# Designing a minibinder against a Psychrobacter DUF1877 protein

The target is a DUF1877 domain-containing protein from Psychrobacter.

Target sequence: MSIALGFCTVSNAQLESIISGEIDLHEMRANNDNQYENVIQASFEFYTLEVMDVLGSGEYPISNVLFLANQDTELYEEYEGVLYDNDVVAQIFSDFKETDLDDVIADMGYADDEALLELFKDVQKLFEFADEKDMQVIGFTV

Starting binder sequence: DLEEAIERAFKAFYRFIQSLERRFNAARNSDDDDADDDDANKRFQNAYYFVTKIFVKLLIRIIEAERERRRARRARR

Co-folded model of the target and the binder:
């Protein structure tokens, strides 16, 4: 059961603690008893082809979700994670604002898939939250 | 149809690679004599590797879905 692409918000302090080993990212994502502040998650679940169709085409500003992901970090080695730093988060949120998700999803042939559209909206909300809180985002494929 | 699903997956992957190459080339054309060509190459490799992982997951999912369809056909409705 693979997730095509998932996301978790992280504060700058939390990220430093994850890299130092003081926080286990898997435990932070579980967030039992709301131990960690402002931890929000979203994912495209099992929509792999649809993600490649929409995000991989390069025809829409939201393609930056794939093109601006950074694997050259300590997160990749331990967690197979990618990083969207503060500047990239702001850019991706701006890209979502410039995008009519209903039209994009329909143009790719997925107009009847309400669940897919809702997942894109959930991802947009995650990047909005991260930008508003001056947070970064960790991406993962599991 | 397994062959058709695999063909769609490869077409999507090749479309991404073409898009990535176009984006890489556009960055070079917008910046004459920038000394950071190494950074552009790293970003290209980063995106290529990341999407390759997603593509591998897509292939696995296609194979598993075909196995499920074969079981369902043998069980008769």
């Amino acid at each position: 059961m693979s997730i095509a692409l998932g996301f978790c918000t992280v504060s700058n302090a939390q990220l430093e603690s994850i890299i130092s080993g003081e926080i286990d990212l898997h435990e932070m994502r579980a967030n039992n008893d709301n131990q960690y502040e402002n931890v929000i998650q979203a994912s495209f679940e099992f929509y792999t082809l649809e993600v490649m169709d929409v995000l991989g085409s390069g025809e829409y500003p939201i393609s930056n979700v794939l093109f601006l992901a950074n694997q050259d970090t300590e997160l990749y080695e331990e967690y197979e994670g990618v990083l969207y730093d503060n500047d990239v988060v702001a850019q991706i949120f701006s890209d979502f604002k410039e995008t009519d998700l209903d039209d994009v999803i329909a143009d790719m042939g997925y107009a009847d898939d309400e669940a897919l559209l809702e997942l894109f909206k959930d991802v947009q909300k995650l990047f909005e939250f991260a930008d508003e809180k001056d947070m970064q985002v960790i991406g993962f494929t599991v | 149809d397994l062959e058709e699903a695999i063909e769609r997956a490869f077409k999507a992957f090749y479309r991404f690679i073409q898009s990535l190459e176009r984006r890489f080339n556009a960055a070079r054309n917008s910046d004459d004599d920038d000394a950071d060509d190494d950074d552009a190459n790293k970003r290209f490799q980063n995106a290529y590797y990341f999407v390759t992982k997603i593509f591998v997951k897509l292939l696995i999912r296609i194979i598993e879905a075909e196995r499920e369809r074969r079981r369902a056909r043998r069980a008769r409705r």

Every structure and outcome here comes from computed predictions, and none from measurement.

## Step 1: R8A/A47N/K57E

R8A/A47N/K57E gives much lower predicted affinity than the starting design, which remains the template. Binder Arg8 only grazes the target, but Ala47 rests on target Phe67, and Lys57 lies against target Ser2, Thr141 and Val142. The variant cannot be placed reliably, so its contacts are unknown. A polar amide beside Phe67 or the charge reversal at 57 could be responsible.

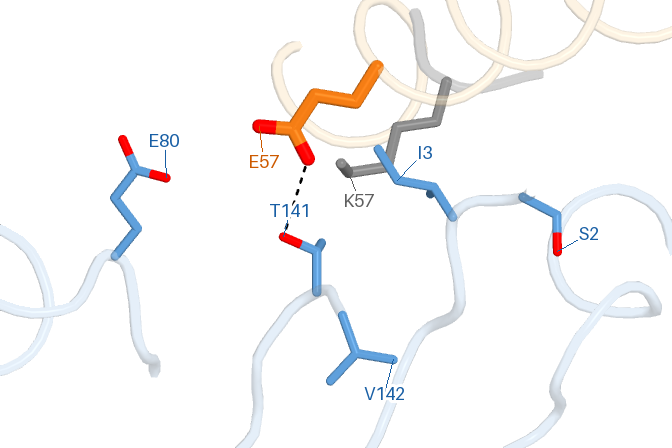
K57E near target Ser2, Ile3, Glu80, Thr141 and Val142, with the old side chain gray, the new one orange and target residues blue. Each close-up shows one of several predicted models, with close polar atoms joined by dashes; the description keeps to bonds found in a majority of the models.

## Step 2: V51F

With V51F, predicted affinity is lower, and valine stays. Val51, on the binder's second helix, packs against target Leu66; with phenylalanine, no dependable binding arrangement emerges. Both side chains are hydrophobic, so the likely problem is too little room for a ring.

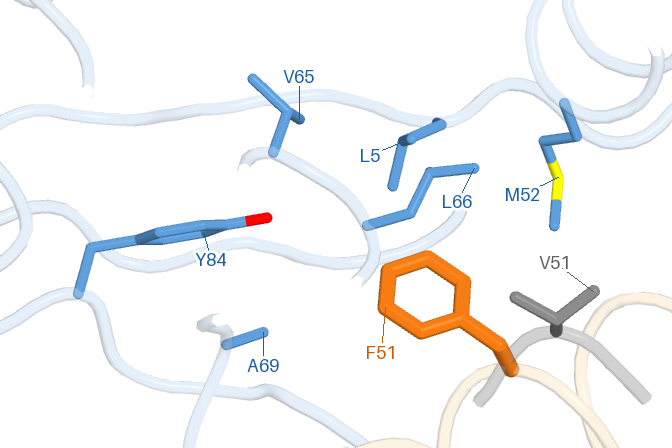
V51F among target Leu5, Met52, Val65, Leu66, Ala69 and Tyr84.

## Step 3: F16V/A47V/V51N

F16V/A47V/V51N lowers predicted affinity and is dropped. In the template, binder Phe16 covers target Gly56, Leu66 and Phe67, while Ala47 and Val51 meet the same patch from the other helix. The variant's placement is uncertain. Removing a ring, enlarging an alanine and setting an amide against leucine could each disturb this hydrophobic cluster.

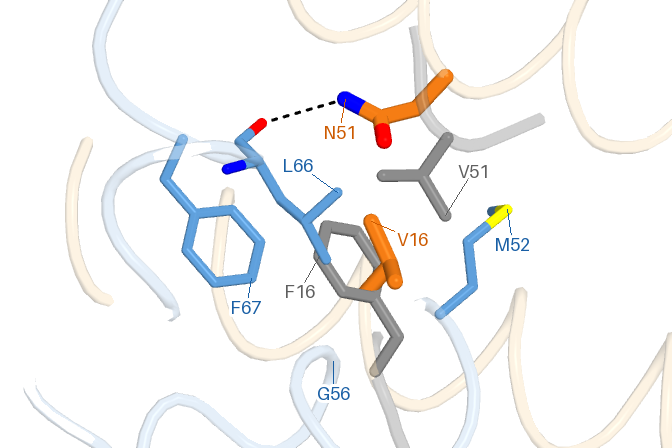
F16V and V51N with target Met52, Gly56, Leu66 and Phe67.

## Step 4: F16Y/I17N/F44L

For F16Y/I17N/F44L, predicted affinity is higher, and this becomes the template. Binder Tyr16 keeps the ring's packing on target Gly56, Leu66 and Phe67 and adds a hydrogen bond to the Leu66 backbone. Binder Leu44 reaches Phe67, whereas Phe44 had no consistent contact; position 17 has none before or after.

Nearby, binder Ser19 and Arg43 gain packing, while Ala12 and Phe13 leave target Met52. The new hydrogen bond and fuller coverage of Phe67 are plausible causes, though no mutation is tested alone.

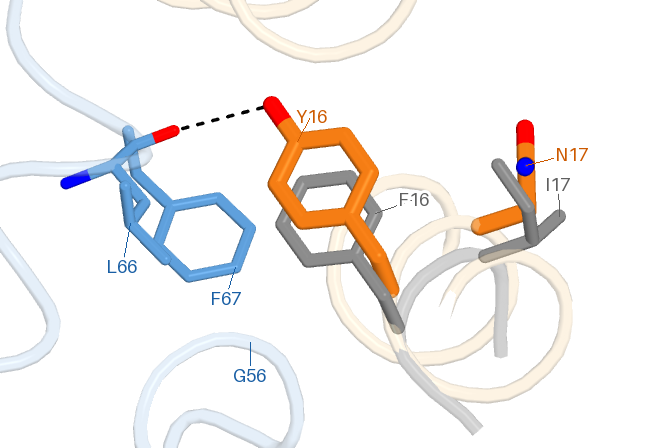
F16Y and I17N with target Gly56, Leu66 and Phe67.

## Step 5: L20M

L20M leaves predicted affinity about the same and is not kept. At this first-helix position, methionine lies against target Phe67 just as leucine does. One medium-sized hydrophobic side chain seems to serve as well as another, even though binder Val51 loses touch with target Met52.

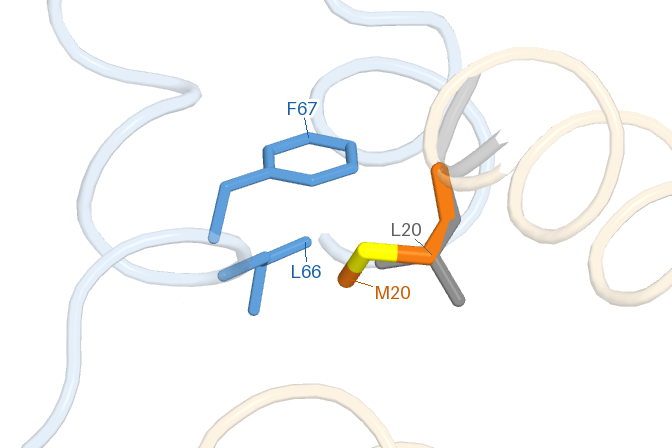
L20M beside target Leu66 and Phe67.

## Step 6: A12D/L44Y/F55M

After A12D/L44Y/F55M, predicted affinity is far lower, so the template stands. Binder Ala12, Leu44 and Phe55 touch target Asp53, Phe67 and Met52, respectively, and the variant yields no trustworthy complex. Aspartate at 12 may repel Asp53, but altered packing at the other two sites could also contribute.

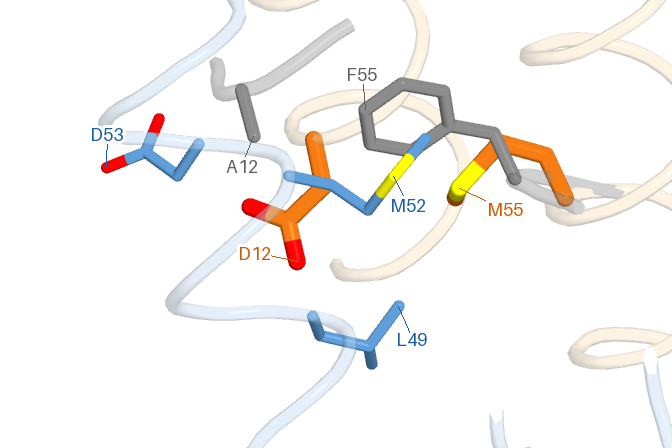
F55M and A12D near target Leu49, Met52 and Asp53.

## Step 7: N46A

N46A makes essentially no difference to predicted affinity, and the template is unchanged. Binder Asn46 lies on the target loop of Ala69, Asn70 and Gln71, hydrogen bonding to the Ala69 backbone. Alanine keeps the packing without the bond. That bond may be worth little, or a new contact between binder Lys53 and target Tyr76 may offset its loss.

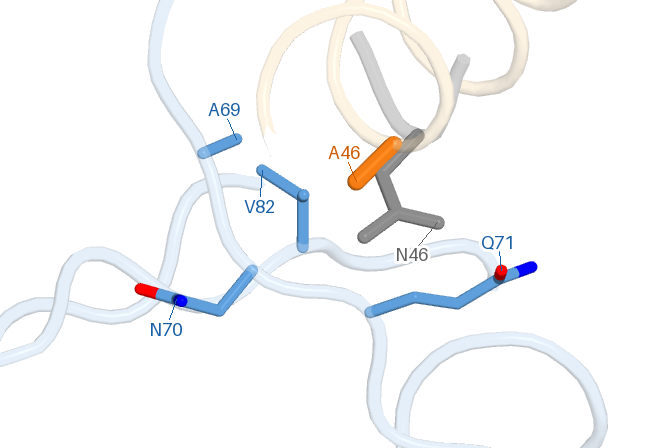
N46A with target Ala69, Asn70, Gln71 and Val82.

## Step 8: S19T/R23Q/I54V

With S19T/R23Q/I54V, predicted affinity stays roughly level, and the set is not adopted. Binder Thr19 retains serine's hydrogen bond to the target Ser57 backbone and adds one to Gly56. Gln23 still touches target Phe67 but lacks arginine's bond to Asn64. Val54, like isoleucine, meets target Met52 and Thr141. These changes may each be minor, or they may cancel.

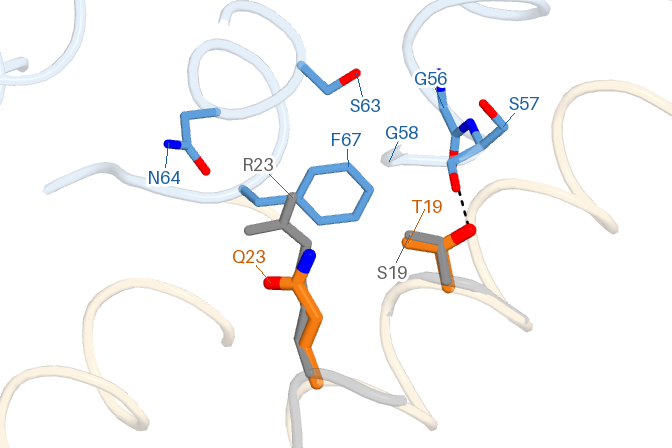
S19T and R23Q near target Gly56, Ser57, Asn64 and Phe67.

## Step 9: F55I

F55I has lower predicted affinity, so the binder keeps Phe55. Either side chain reaches target Met52 from the second helix, and binder Arg8 even gains a salt bridge to target Asp53. The contacts alone therefore do not explain the decline. Perhaps a flat ring fits against methionine better than a branched chain does.

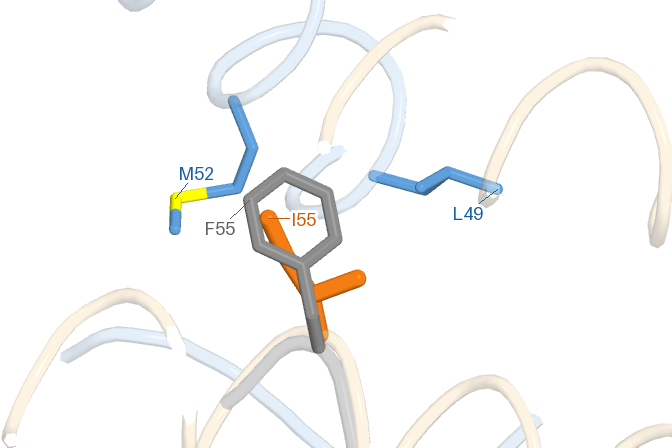
F55I beside target Leu49 and Met52.

## Step 10: V51R

V51R sends predicted affinity much lower and is discarded. Binder Val51 sits against target Met52 and Leu66, and the arginine variant has no reliable placement. A long, charged side chain would probably be crowded and poorly solvated here. Together with V51F, this suggests a site for a compact, nonpolar residue.

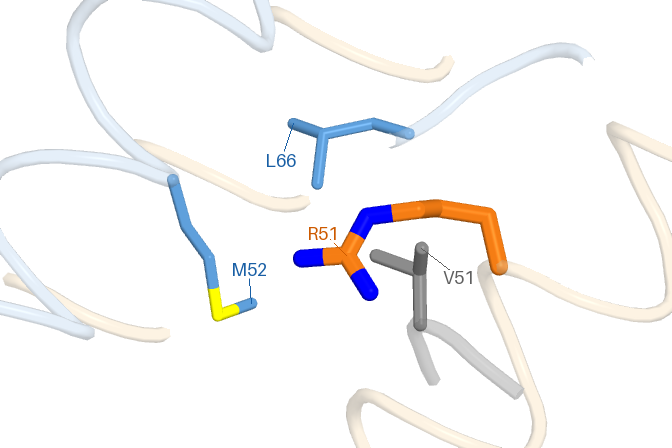
V51R with target Met52 and Leu66.

## Step 11: L20A

For L20A, predicted affinity is higher, and the mutation enters the template. Binder Leu20 packs against target Phe67, which alanine only brushes. Meanwhile, binder Ala47 gains target Leu68, Lys53 shifts from target Glu80 to Tyr76, and Val51 loses target Met52.

Since leucine and methionine perform alike, removing bulk may let the helices settle more comfortably around Phe67. A side chain can touch the target without helping.

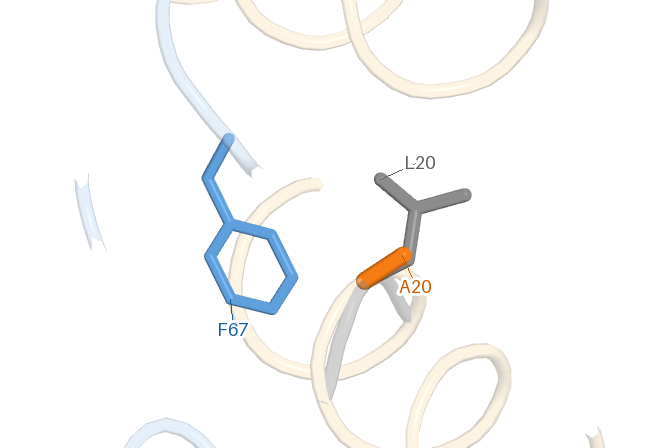
L20A next to target Phe67.

## Step 12: S19E/N46A/I54V

S19E/N46A/I54V brings higher predicted affinity, and all three are carried forward. Binder Glu19 gives up serine's hydrogen bond to target Ser57 but extends its packing to Gly58. Ala46 lies on the target's Ala69 loop, and Val54 keeps target Met52 and Thr141. Elsewhere, binder Arg43 gains a salt bridge to target Asp87, and Phe50 reaches target Gly81.

Earlier, N46A was neutral alone and I54V belonged to a neutral set. That hints at Glu19, but the template has since changed, and the gain may need the combination.

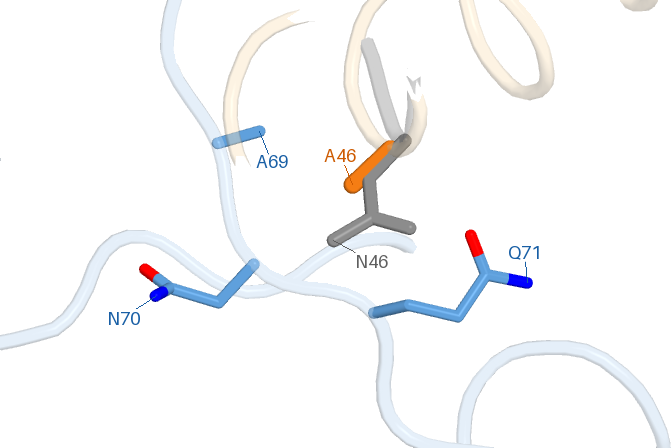
N46A against target Ala69, Asn70 and Gln71.

## Step 13: Y16E/E19T/R43Y

With Y16E/E19T/R43Y, predicted affinity is far lower, and the template is retained. No convincing complex is predicted. Glutamate removes the binder's Tyr16 ring from target Leu66 and Phe67, while tyrosine cannot reproduce the salt bridges from binder Arg43 to target Asp85 and Asp87. Either loss seems a likelier cause than Thr19, which was tolerated in step 8.

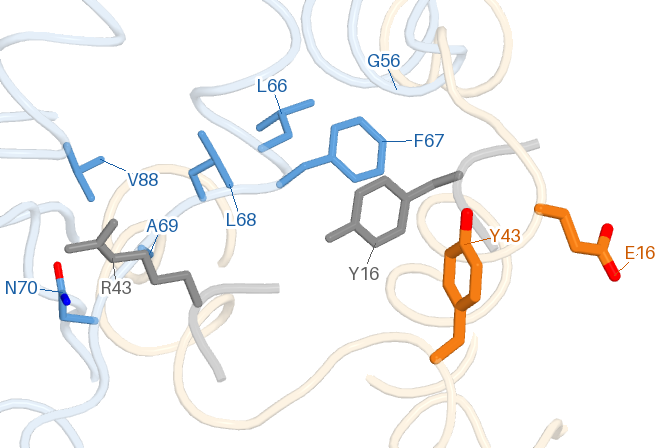
R43Y and Y16E, laid onto the template's pose, near target Gly56, Leu66, Phe67, Leu68, Ala69 and Val88.

## Step 14: A12L/R43N/F55Y

A12L/R43N/F55Y results in lower predicted affinity and is set aside. Binder Asn43 keeps the backbone hydrogen bond with target Ala69 and adds a bond to Asn70, but loses Val88 and the salt bridges to Asp85 and Asp87. Binder Leu12 gains target Leu49 as Ala9 and Tyr55 lose it, and Tyr55 bonds to the target Met52 backbone. The new hydrogen bonds apparently fail to repay the lost charge pairing and packing.

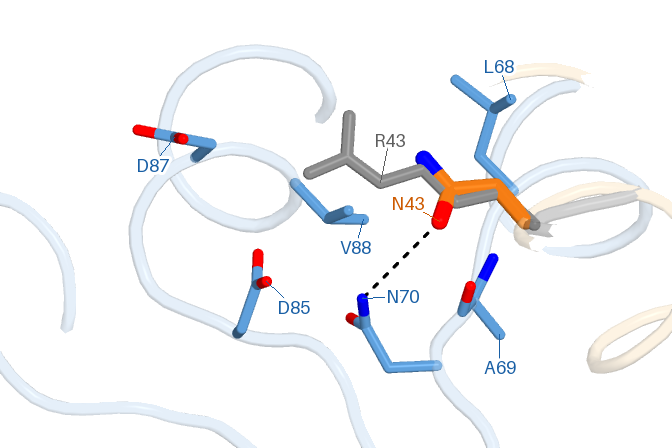
R43N among target Leu68, Ala69, Asn70, Asp85, Asp87 and Val88.

## Step 15: F50D/V54L/I62V

After F50D/V54L/I62V, predicted affinity is much lower, and none is kept. Binder Phe50 spans target Leu5, Gly81, Val82, Gly139 and Phe140, a largely nonpolar surface built mostly from strands. Aspartate reaches only Val82. Binder Leu54 keeps valine's partners, and position 62 makes no lasting contact. Trading the ring for a short, charged group is thus the most likely cause.

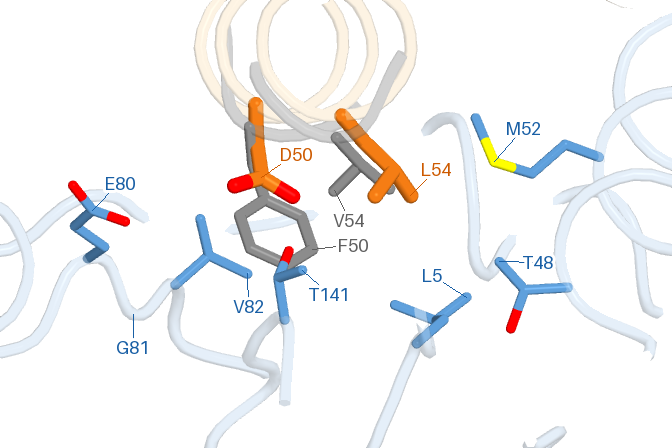
F50D and V54L with target Leu5, Met52, Gly81, Val82 and Thr141.

## Step 16: R15L/A46R/F55W

R15L/A46R/F55W gives far lower predicted affinity, leaving the template in place. Binder Leu15 loses arginine's salt bridge to target Asp53 and scarcely reaches Gly56. Arg46 forms a new bridge to target Asp72 but leaves Ala69, and binder Arg43 loses its bridge to target Asp87. Trp55 retains target Leu49 and Met52. The new charge pair may be a poor trade for the old ones, though tryptophan's bulk could also matter.

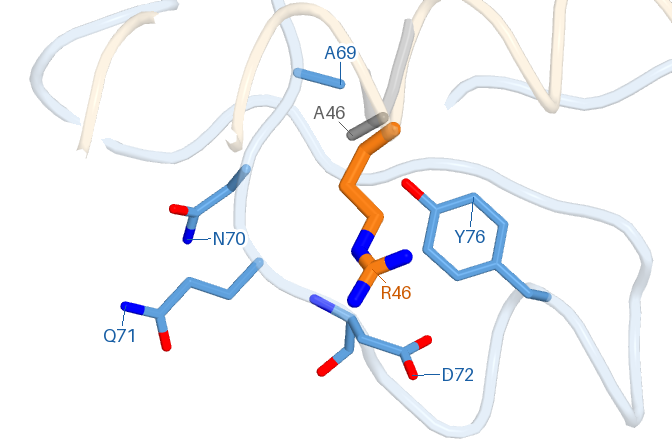
A46R near target Ala69, Asn70, Gln71, Asp72 and Tyr76.

## What this target wants from a binder

The best design comes from step 12. It carries F16Y/I17N/S19E/L20A/F44L/N46A/I54V, and its predicted affinity is much higher than the starting design's.

Final binder sequence: DLEEAIERAFKAFYRYNQEAERRFNAARNSDDDDADDDDANKRLQAAYYFVTKVFVKLLIRIIEAERERRRARRARR

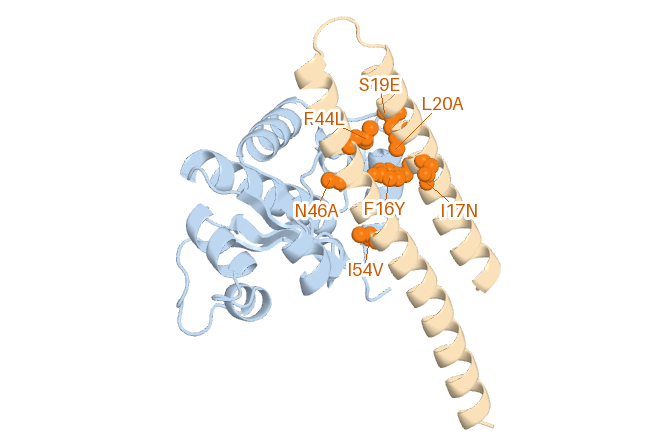
The final complex, with the target pale blue, the binder pale orange and side chains that differ from the start as orange spheres.

The predictions favor a closely fitted hydrophobic center. On the binder, that means an aromatic ring at 16 over target Leu66 and Phe67, with tyrosine offering a backbone hydrogen bond. It also means phenylalanine at 50 on the target's strands and at 55 against target Leu49 and Met52. Compact residues suit the spaces between, especially alanine at 20 and valine at 51, while Leu44 and Ala47 help cover target Phe67.

Around this center, the favored design pairs positive side chains with target acids: Arg15 with Asp53, Arg43 with Asp85 and Asp87, and Lys53 and Lys57 with Glu80. Binder positions 19, 46 and 54 allow some variation.

Single mutations argue against bulk or positive charge at 51, isoleucine at 55, and leucine or methionine at 20. Less directly, the predictions for combined mutations discourage acids at 12, 16, 50 and 57, and giving up the arginines at 15 and 43.